The target is septation protein SpoVG from Ignavibacteriota.

Target sequence: MTISRLFIYDGAAGNTKAFVDLETNEGVILKGFKLILGPTGLFVGAPSEKGKDGKWRESVIIPKEMRDDINRMVVGEYEKQRTGSSGSQLPADDGRDLPF

Starting nanobody, numbered sequentially along the chain: QVQLVESGGGLVQAGGSLRLSCAASGYTIDYNPVGWFRQAPGKEREGVAAMYPASGKLLYADSVKGRFTISRDKGKNTVYLQMDSLKPEDTATYYCAAIIYSGGRPRPAHWGQGTQVTVSS

Structure prediction before any mutation:
Amino acid sequence: MTISRLFIYDGAAGNTKAFVDLETNEGVILKGFKLILGPTGLFVGAPSEKGKDGKWRESVIIPKEMRDDINRMVVGEYEKQRTGSSGSQLPADDGRDLPF
Amino acid sequence: QVQLVESGGGLVQAGGSLRLSCAASGYTIDYNPVGWFRQAPGKEREGVAAMYPASGKLLYADSVKGRFTISRDKGKNTVYLQMDSLKPEDTATYYCAAIIYSGGRPRPAHWGQGTQVTVSS
């Protein structure tokens, strides 16, 4: 499983950080994954569709044993693209809004 | 919810060593980054080291390169800062923090309470 496309998203729409397409070893491209900032950090969300009952359901089901490897691969690529222009700088504490 | 708890601080003589621990809960360090920061009295909090486990990237402040080493234990969900060849200038409260992307930049969040490191001459 590899990344076919990663498109960084900086919009105001919730916690989505990127749109992701994945390619299987057989060459099948799975479109519509998202990189999401959740309560436990970044993770990859599968494509979902809203059903007639108004509930969201995944249209692609990723086995549990594959999820950590996919998360690590996509988060790693996202980090590389985000830090490429800033190079090797440590994250800054903005400081001005934090009381001491 | 995300909690990060520092431990391992103390008083040590110059040239000595300490290992700090950052136990994380609700935040997996398997592929999410963690940083170490420090604040000396009268100074702004500064970055010391960061680990980006998904990409394998390790970053260090110039003042600590070659002396400090960031590492982790995935099984314990714990990040470490090994501090060797300590100097009085390393005296500070040390914090760990999650590193999250906000406004298109990596930023520290979910700060721990801190652990005091004091290096005597």

All structures and binding changes here are a computational model's predictions, not measurements.

## Round 1: Y101->R

Q: Does the Y101->R variant hold onto the target as well as the starting design, our first template?

A: No, it is predicted to hold on less well. In CDR3, Y101 packs against target Y78, E79 and R82, while its backbone hydrogen-bonds to target K17. The variant has no reliable pose. Arginine probably suits a site beside lysine and arginine less than a neutral ring does.

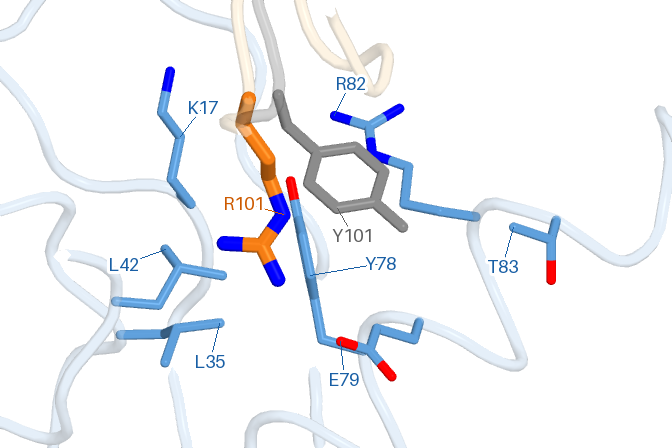
Y101->R laid onto the template's pose near target K17, Y78, E79 and R82, with the old side chain gray, the new one orange and target residues blue. Each close-up shows one of several predicted models, with close polar atoms joined by dashes; only those that persist from model to model count as bonds in the text.

## Round 2: Y52->H

Q: Does predicted binding rise after Y52->H?

A: No, it falls. Y52 in CDR2 rests against E79 on the target's helix, and the model cannot place the variant with confidence. The smaller, more polar ring may cover that surface less well.

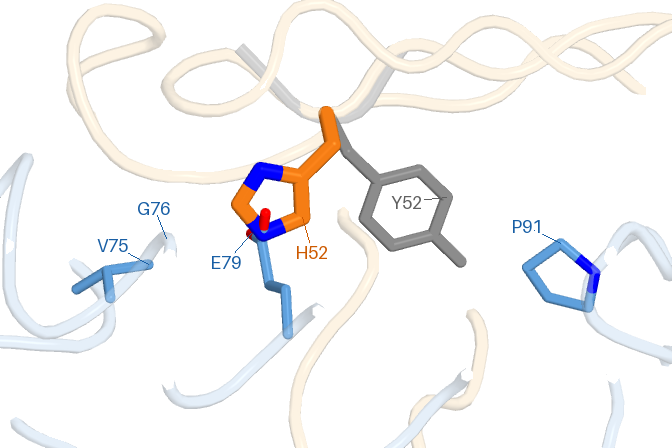
Y52->H laid onto the template's pose near target V75, G76 and E79.

## Round 3: K57->N and G104->V

Q: Following K57->N and G104->V, how does the binder compare with the template?

A: It is predicted to bind better, and becomes the template. In CDR2, K57 hydrogen-bonds to target T83 and the G87 backbone, whereas N57 only grazes T83. In CDR3, V104 brushes target R82 without glycine's backbone hydrogen bond. Binder S102 gains a backbone bond to target K17, but binder R45 loses its salt bridge to target D93. These contacts do not explain the gain, and neither edit can be credited alone.

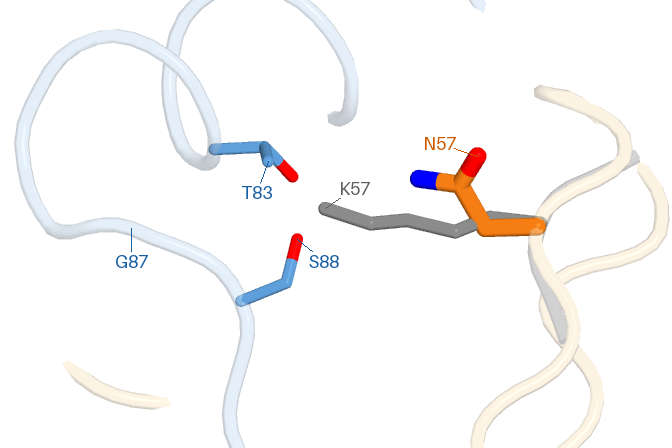
K57->N with target T83, G87 and S88.

## Round 4: T28->D and N57->T

Q: What's the verdict on T28->D with N57->T?

A: Unfavourable, with weaker predicted binding. T28 in CDR1 only skims target T40, as N57 does target T83, yet the variant's pose is uncertain. Such light contacts explain little, and either edit could be responsible.

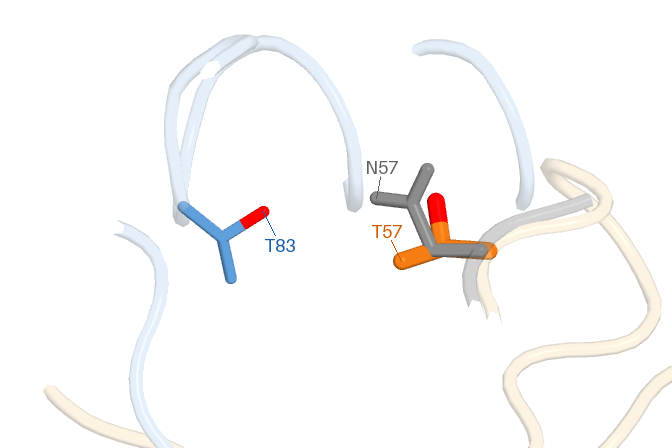
N57->T with target T83.

## Round 5: S102->Y

Q: Is S102->Y likely to make the binder stickier?

A: Yes, it is predicted to be stickier, and the edit is kept. Y102 retains serine's backbone hydrogen bond to target K17 and adds packing on target L37. Covering that hydrophobic strand residue with a ring plausibly helps. Binder R45 also regains its salt bridge to target D93, while binder Y27 and Y31 lose packing on target T40 and D68, respectively.

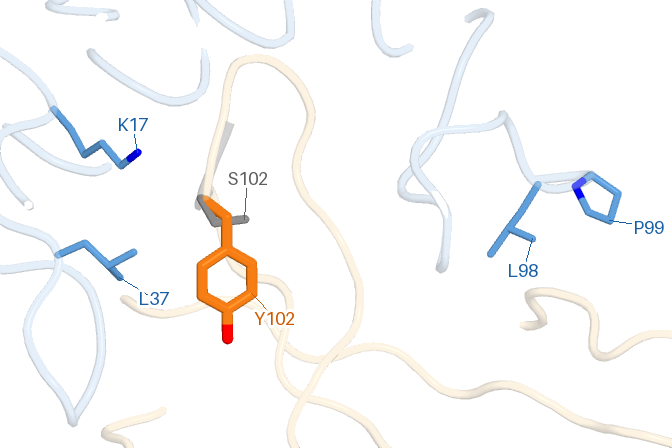
S102->Y with target K17, L37, L98 and P99.

## Round 6: G26->T

Q: Does the binder bind the target better with G26->T?

A: Yes, the model predicts so, and T26 joins the template. Glycine in CDR1 hardly reaches the target's P39 and T40 loop; threonine packs on P39 and hydrogen-bonds to its backbone. Binder V2 also settles on P39, and binder T28 packs and forms a backbone bond with T40, though binder S55 leaves target K80. A small polar side chain seems to draw this edge closer.

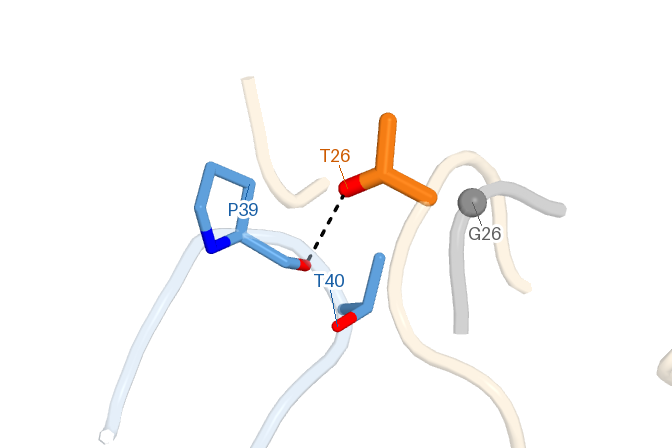
G26->T with target P39 and T40.

## Round 7: Y27->V and N57->H

Q: With Y27->V and N57->H, does the binder hold on as well as before?

A: No, its predicted hold is far weaker. Y27 packs on target G41 and shares a backbone hydrogen bond with target P39; valine merely grazes target T40. Binder V2, T26 and T28 lose contacts with that loop too. Position 57 just trades a faint touch on target G87 for one on S88. This points toward the lost tyrosine, though the edits are not separated.

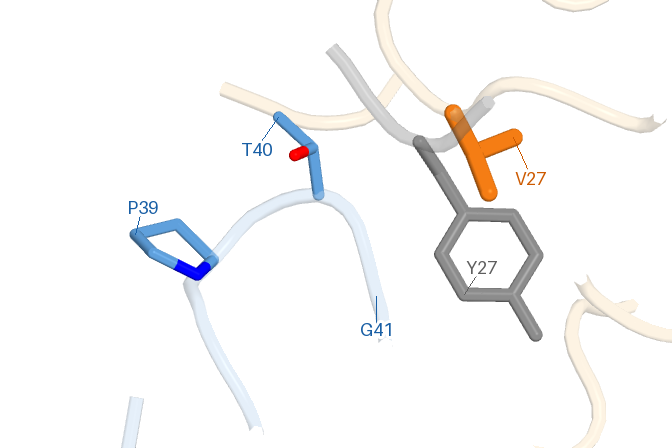
Y27->V with target P39, T40 and G41.

## Round 8: N32->H

Q: Does computed binding rise after N32->H?

A: Yes, it rises, and H32 is carried forward. Like asparagine, this CDR1 histidine packs on target G41 and hydrogen-bonds to the L42 backbone, but it gives up L42 packing and a bond to the T40 backbone. Binder S55 gains packing on target G76 and K80, and binder V2 shifts from target P39 to T40. Binder T26 loses its bond to P39, and binder Y27 its packing on G41. The mixed changes offer no clear explanation, though the binder may sit better against the helix.

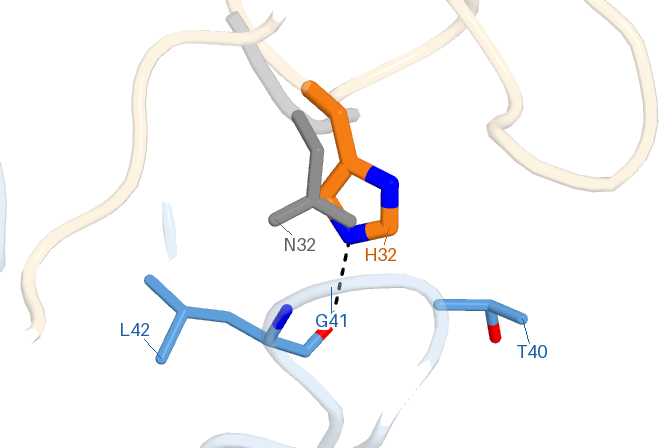
N32->H with target T40, G41 and L42.

## Round 9: L59->I

Q: Following L59->I, how does the binder compare with the template?

A: It is predicted to bind comparably, so L59 stays. Both side chains pack from CDR2 onto target S88 and L90. Isoleucine adds target Q89, and binder P108 picks up target P91, without evident benefit. This loop seems to accept either aliphatic shape.

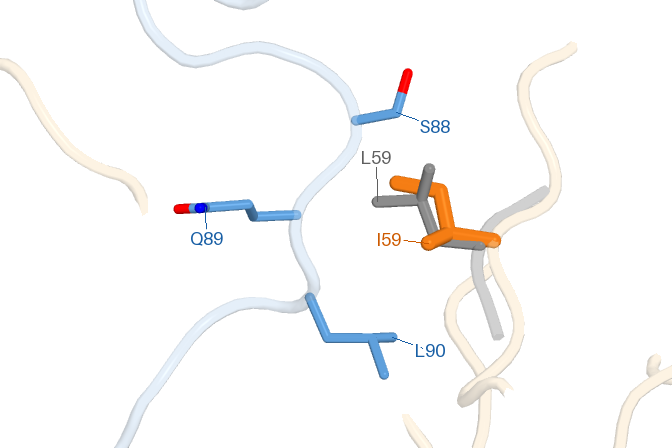
L59->I with target S88, Q89 and L90.

## Round 10: H32->S

Q: What's the verdict on H32->S?

A: Strongly unfavourable, with much weaker predicted binding and no dependable pose. Histidine and asparagine both pack on target G41 and bond to the L42 backbone. Serine can hydrogen-bond too, but is probably too short to do both jobs.

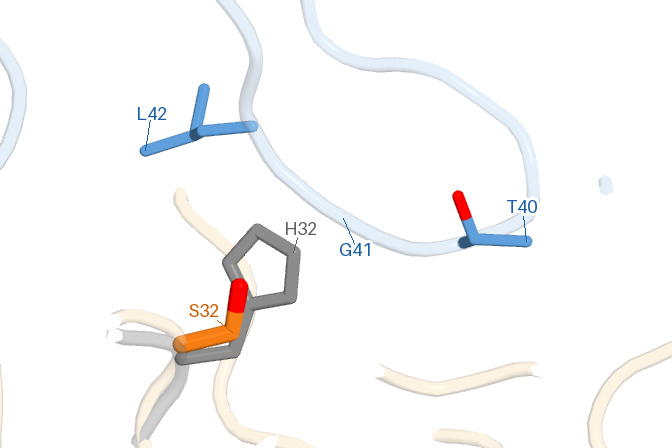
H32->S with target T40, G41 and L42.

## Round 11: D30->R

Q: Is D30->R likely to make the binder stickier?

A: No, it is predicted to be far less sticky. D30 in CDR1 forms a salt bridge with target R72 but also lies near the like-charged target D68. The variant cannot be placed reliably. Reversing the charge could relieve one repulsion, but presumably turns the more valuable salt bridge into another.

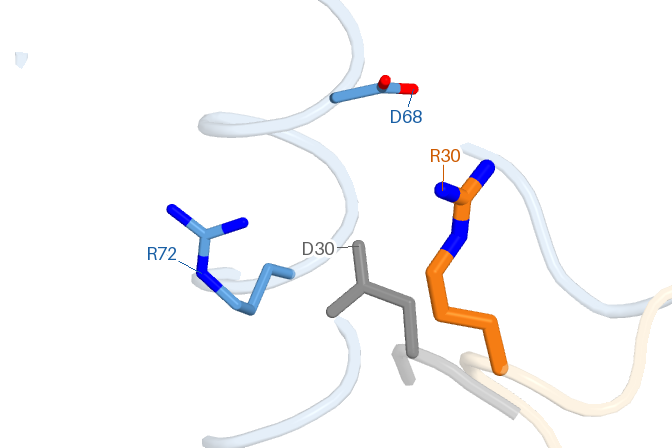
D30->R with target D68 and R72.

## Round 12: T26->R

Q: Does the binder bind better with T26->R?

A: No, the prediction is far worse, with no trustworthy pose. T26 now only brushes target T40, so lost contacts hardly account for this. Where glycine and threonine both fit, a long, charged side chain may not.

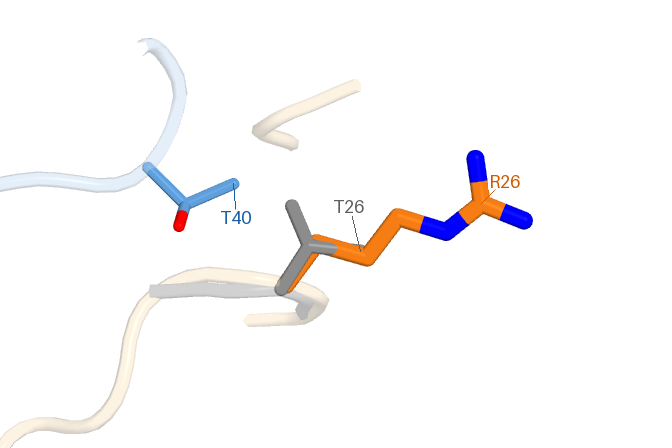
T26->R laid onto the template's pose near target T40.

## Round 13: R107->Y

Q: Does the R107->Y variant hold on as well as before?

A: No, it is expected to hold on far less well. R107 in CDR3 makes a salt bridge with target D94 and packs on target L98. The variant finds no convincing pose. Tyrosine could supply packing, but not the positive charge that this acidic stretch appears to favor.

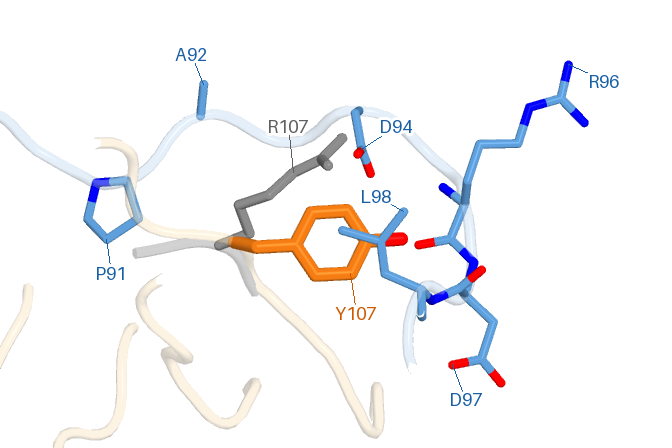
R107->Y laid onto the template's pose near target D94, D97 and L98.

## Round 14: A54->G

Q: Does predicted binding rise after A54->G?

A: No, it falls sharply, and the pose becomes uncertain. A54 packs against R72 and V75 on the target's helix. Glycine removes that methyl group and may loosen CDR2, so even a tiny side chain can matter.

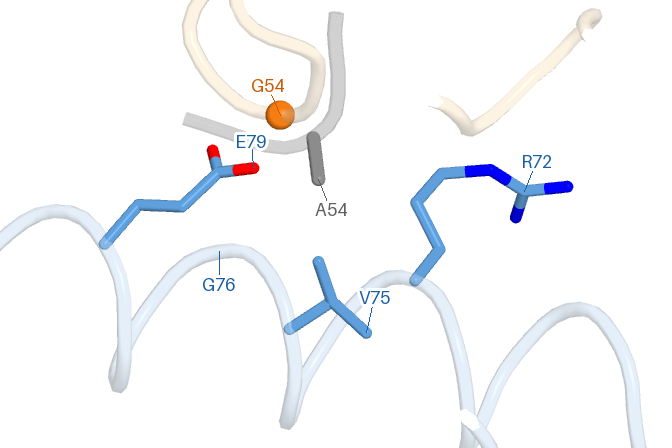
A54->G laid onto the template's pose near target R72 and V75.

## Round 15: L59->F

Q: Following L59->F, how does the binder compare with the template?

A: It is predicted to bind far worse. Phenylalanine packs on target F100 instead of S88 and L90, and binder V104 loses the packing it has by now on target R82. The ring may be too bulky for a spot that takes leucine or isoleucine.

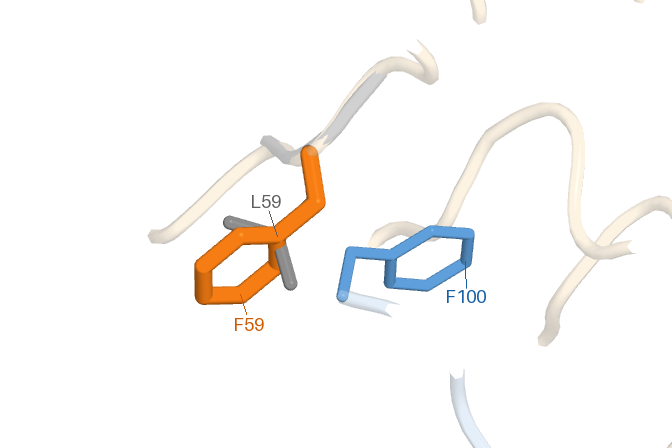
L59->F with target F100, the template laid onto the variant's pose.

## Round 16: Y102->I

Q: What's the verdict on Y102->I?

A: Very unfavourable, with far weaker predicted binding and an unresolved pose. In this template, Y102 packs on target L37 and P99 and keeps its backbone bond to target K17. Serine made that bond without a ring, so lost packing may not be the whole story: isoleucine's branching near the backbone could disturb the loop.

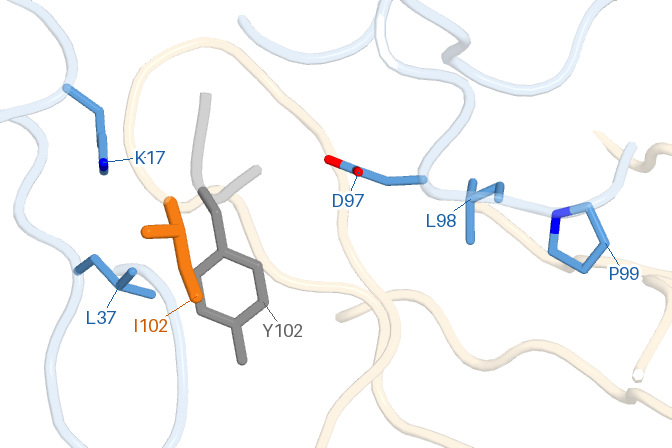
Y102->I with target K17, L37 and P99.

## Round 17: G103->Y and V104->W

Q: Are G103->Y and V104->W likely to make the binder stickier?

A: No, the model makes it far less sticky and settles on no firm pose. G103 lightly touches target K17 and R82, and V104 packs on R82. Two large rings may crowd this part of CDR3, or the loop may need glycine's flexibility; the pair cannot tell us which.

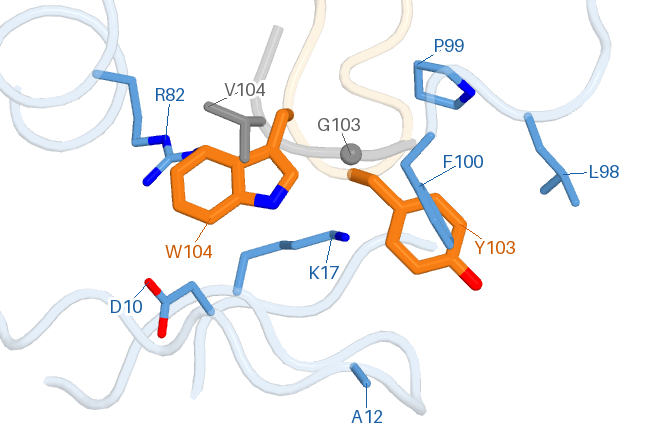
G103->Y and V104->W with target K17, R82, P99 and F100.

## Round 18: N57->A and Y102->D

Q: Does the binder bind better with N57->A and Y102->D?

A: No, it is predicted to bind far worse, without a credible pose. Alanine cannot make the side-chain hydrogen bonds open to N57, which now bonds to target S88. Aspartate puts a charge where Y102 covers the nonpolar target L37 and P99. Either change could contribute.

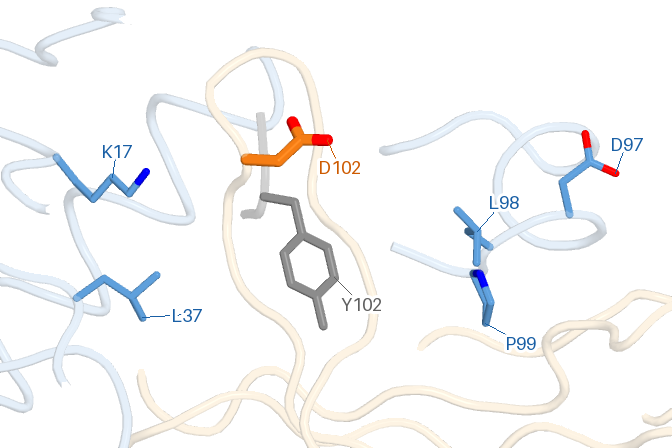
Y102->D with target K17, L37 and P99.

## Round 19: Y27->N and Y31->N

Q: With Y27->N and Y31->N, does the binder hold on as well as before?

A: No, its modelled hold is much weaker and its pose uncertain. Y27 by now only skims target T40, but Y31 hydrogen-bonds to target D68 and N71 and packs on both and on R72. Asparagine lacks that reach and flat surface, making position 31 the likelier cause, though neither edit is tested alone.

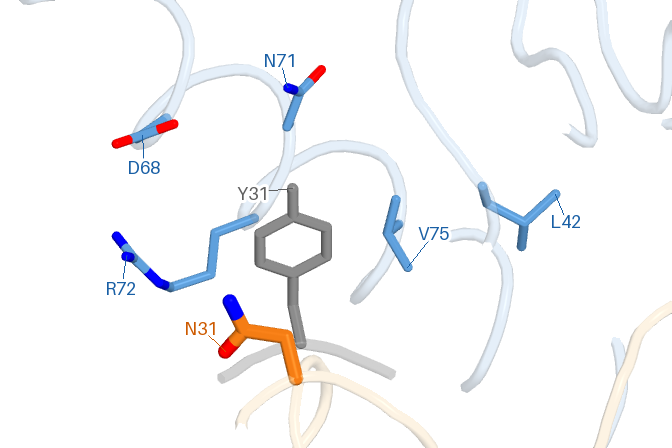
Y31->N with target D68, N71 and R72.

## The final design

The best design is the template from round 8, carrying G26->T, N32->H, K57->N, S102->Y and G104->V. It is predicted to bind far better than the start, with a confidently modelled interface.

Final sequence: QVQLVESGGGLVQAGGSLRLSCAASTYTIDYHPVGWFRQAPGKEREGVAAMYPASGNLLYADSVKGRFTISRDKGKNTVYLQMDSLKPEDTATYYCAAIIYYGVRPRPAHWGQGTQVTVSS

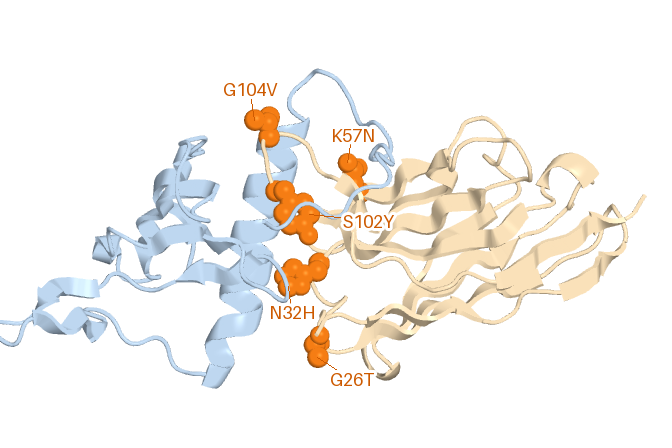
The final complex, with the target pale blue, the binder pale orange and side chains that differ from the start as orange spheres.

## What this target wants

Along the target's helix from D68 to R82, the predictions favor an acidic side chain at binder position 30, alanine at 54 and tyrosines at 52 and 101. Binder Y31 and S55 add hydrogen bonds and packing there, though neither is tested alone.

At the target's P39 to L42 stretch, they favor threonine at binder position 26 and histidine at 32, probably with Y27 retained. Target L37 and P99 suit a tyrosine at binder position 102, its backbone bonded to target K17. The target's tail suits leucine or isoleucine at binder position 59 and arginines facing D93 and D94, supplied by the untested framework R45 and by R107. Binder N57 and V104 are supported only as a pair.

The predictions argue against arginine at binder positions 26, 30 and 101, shrinking 32, 52 or 54, rings at 59 or 107, isoleucine at 102, and large rings at 103 and 104 together.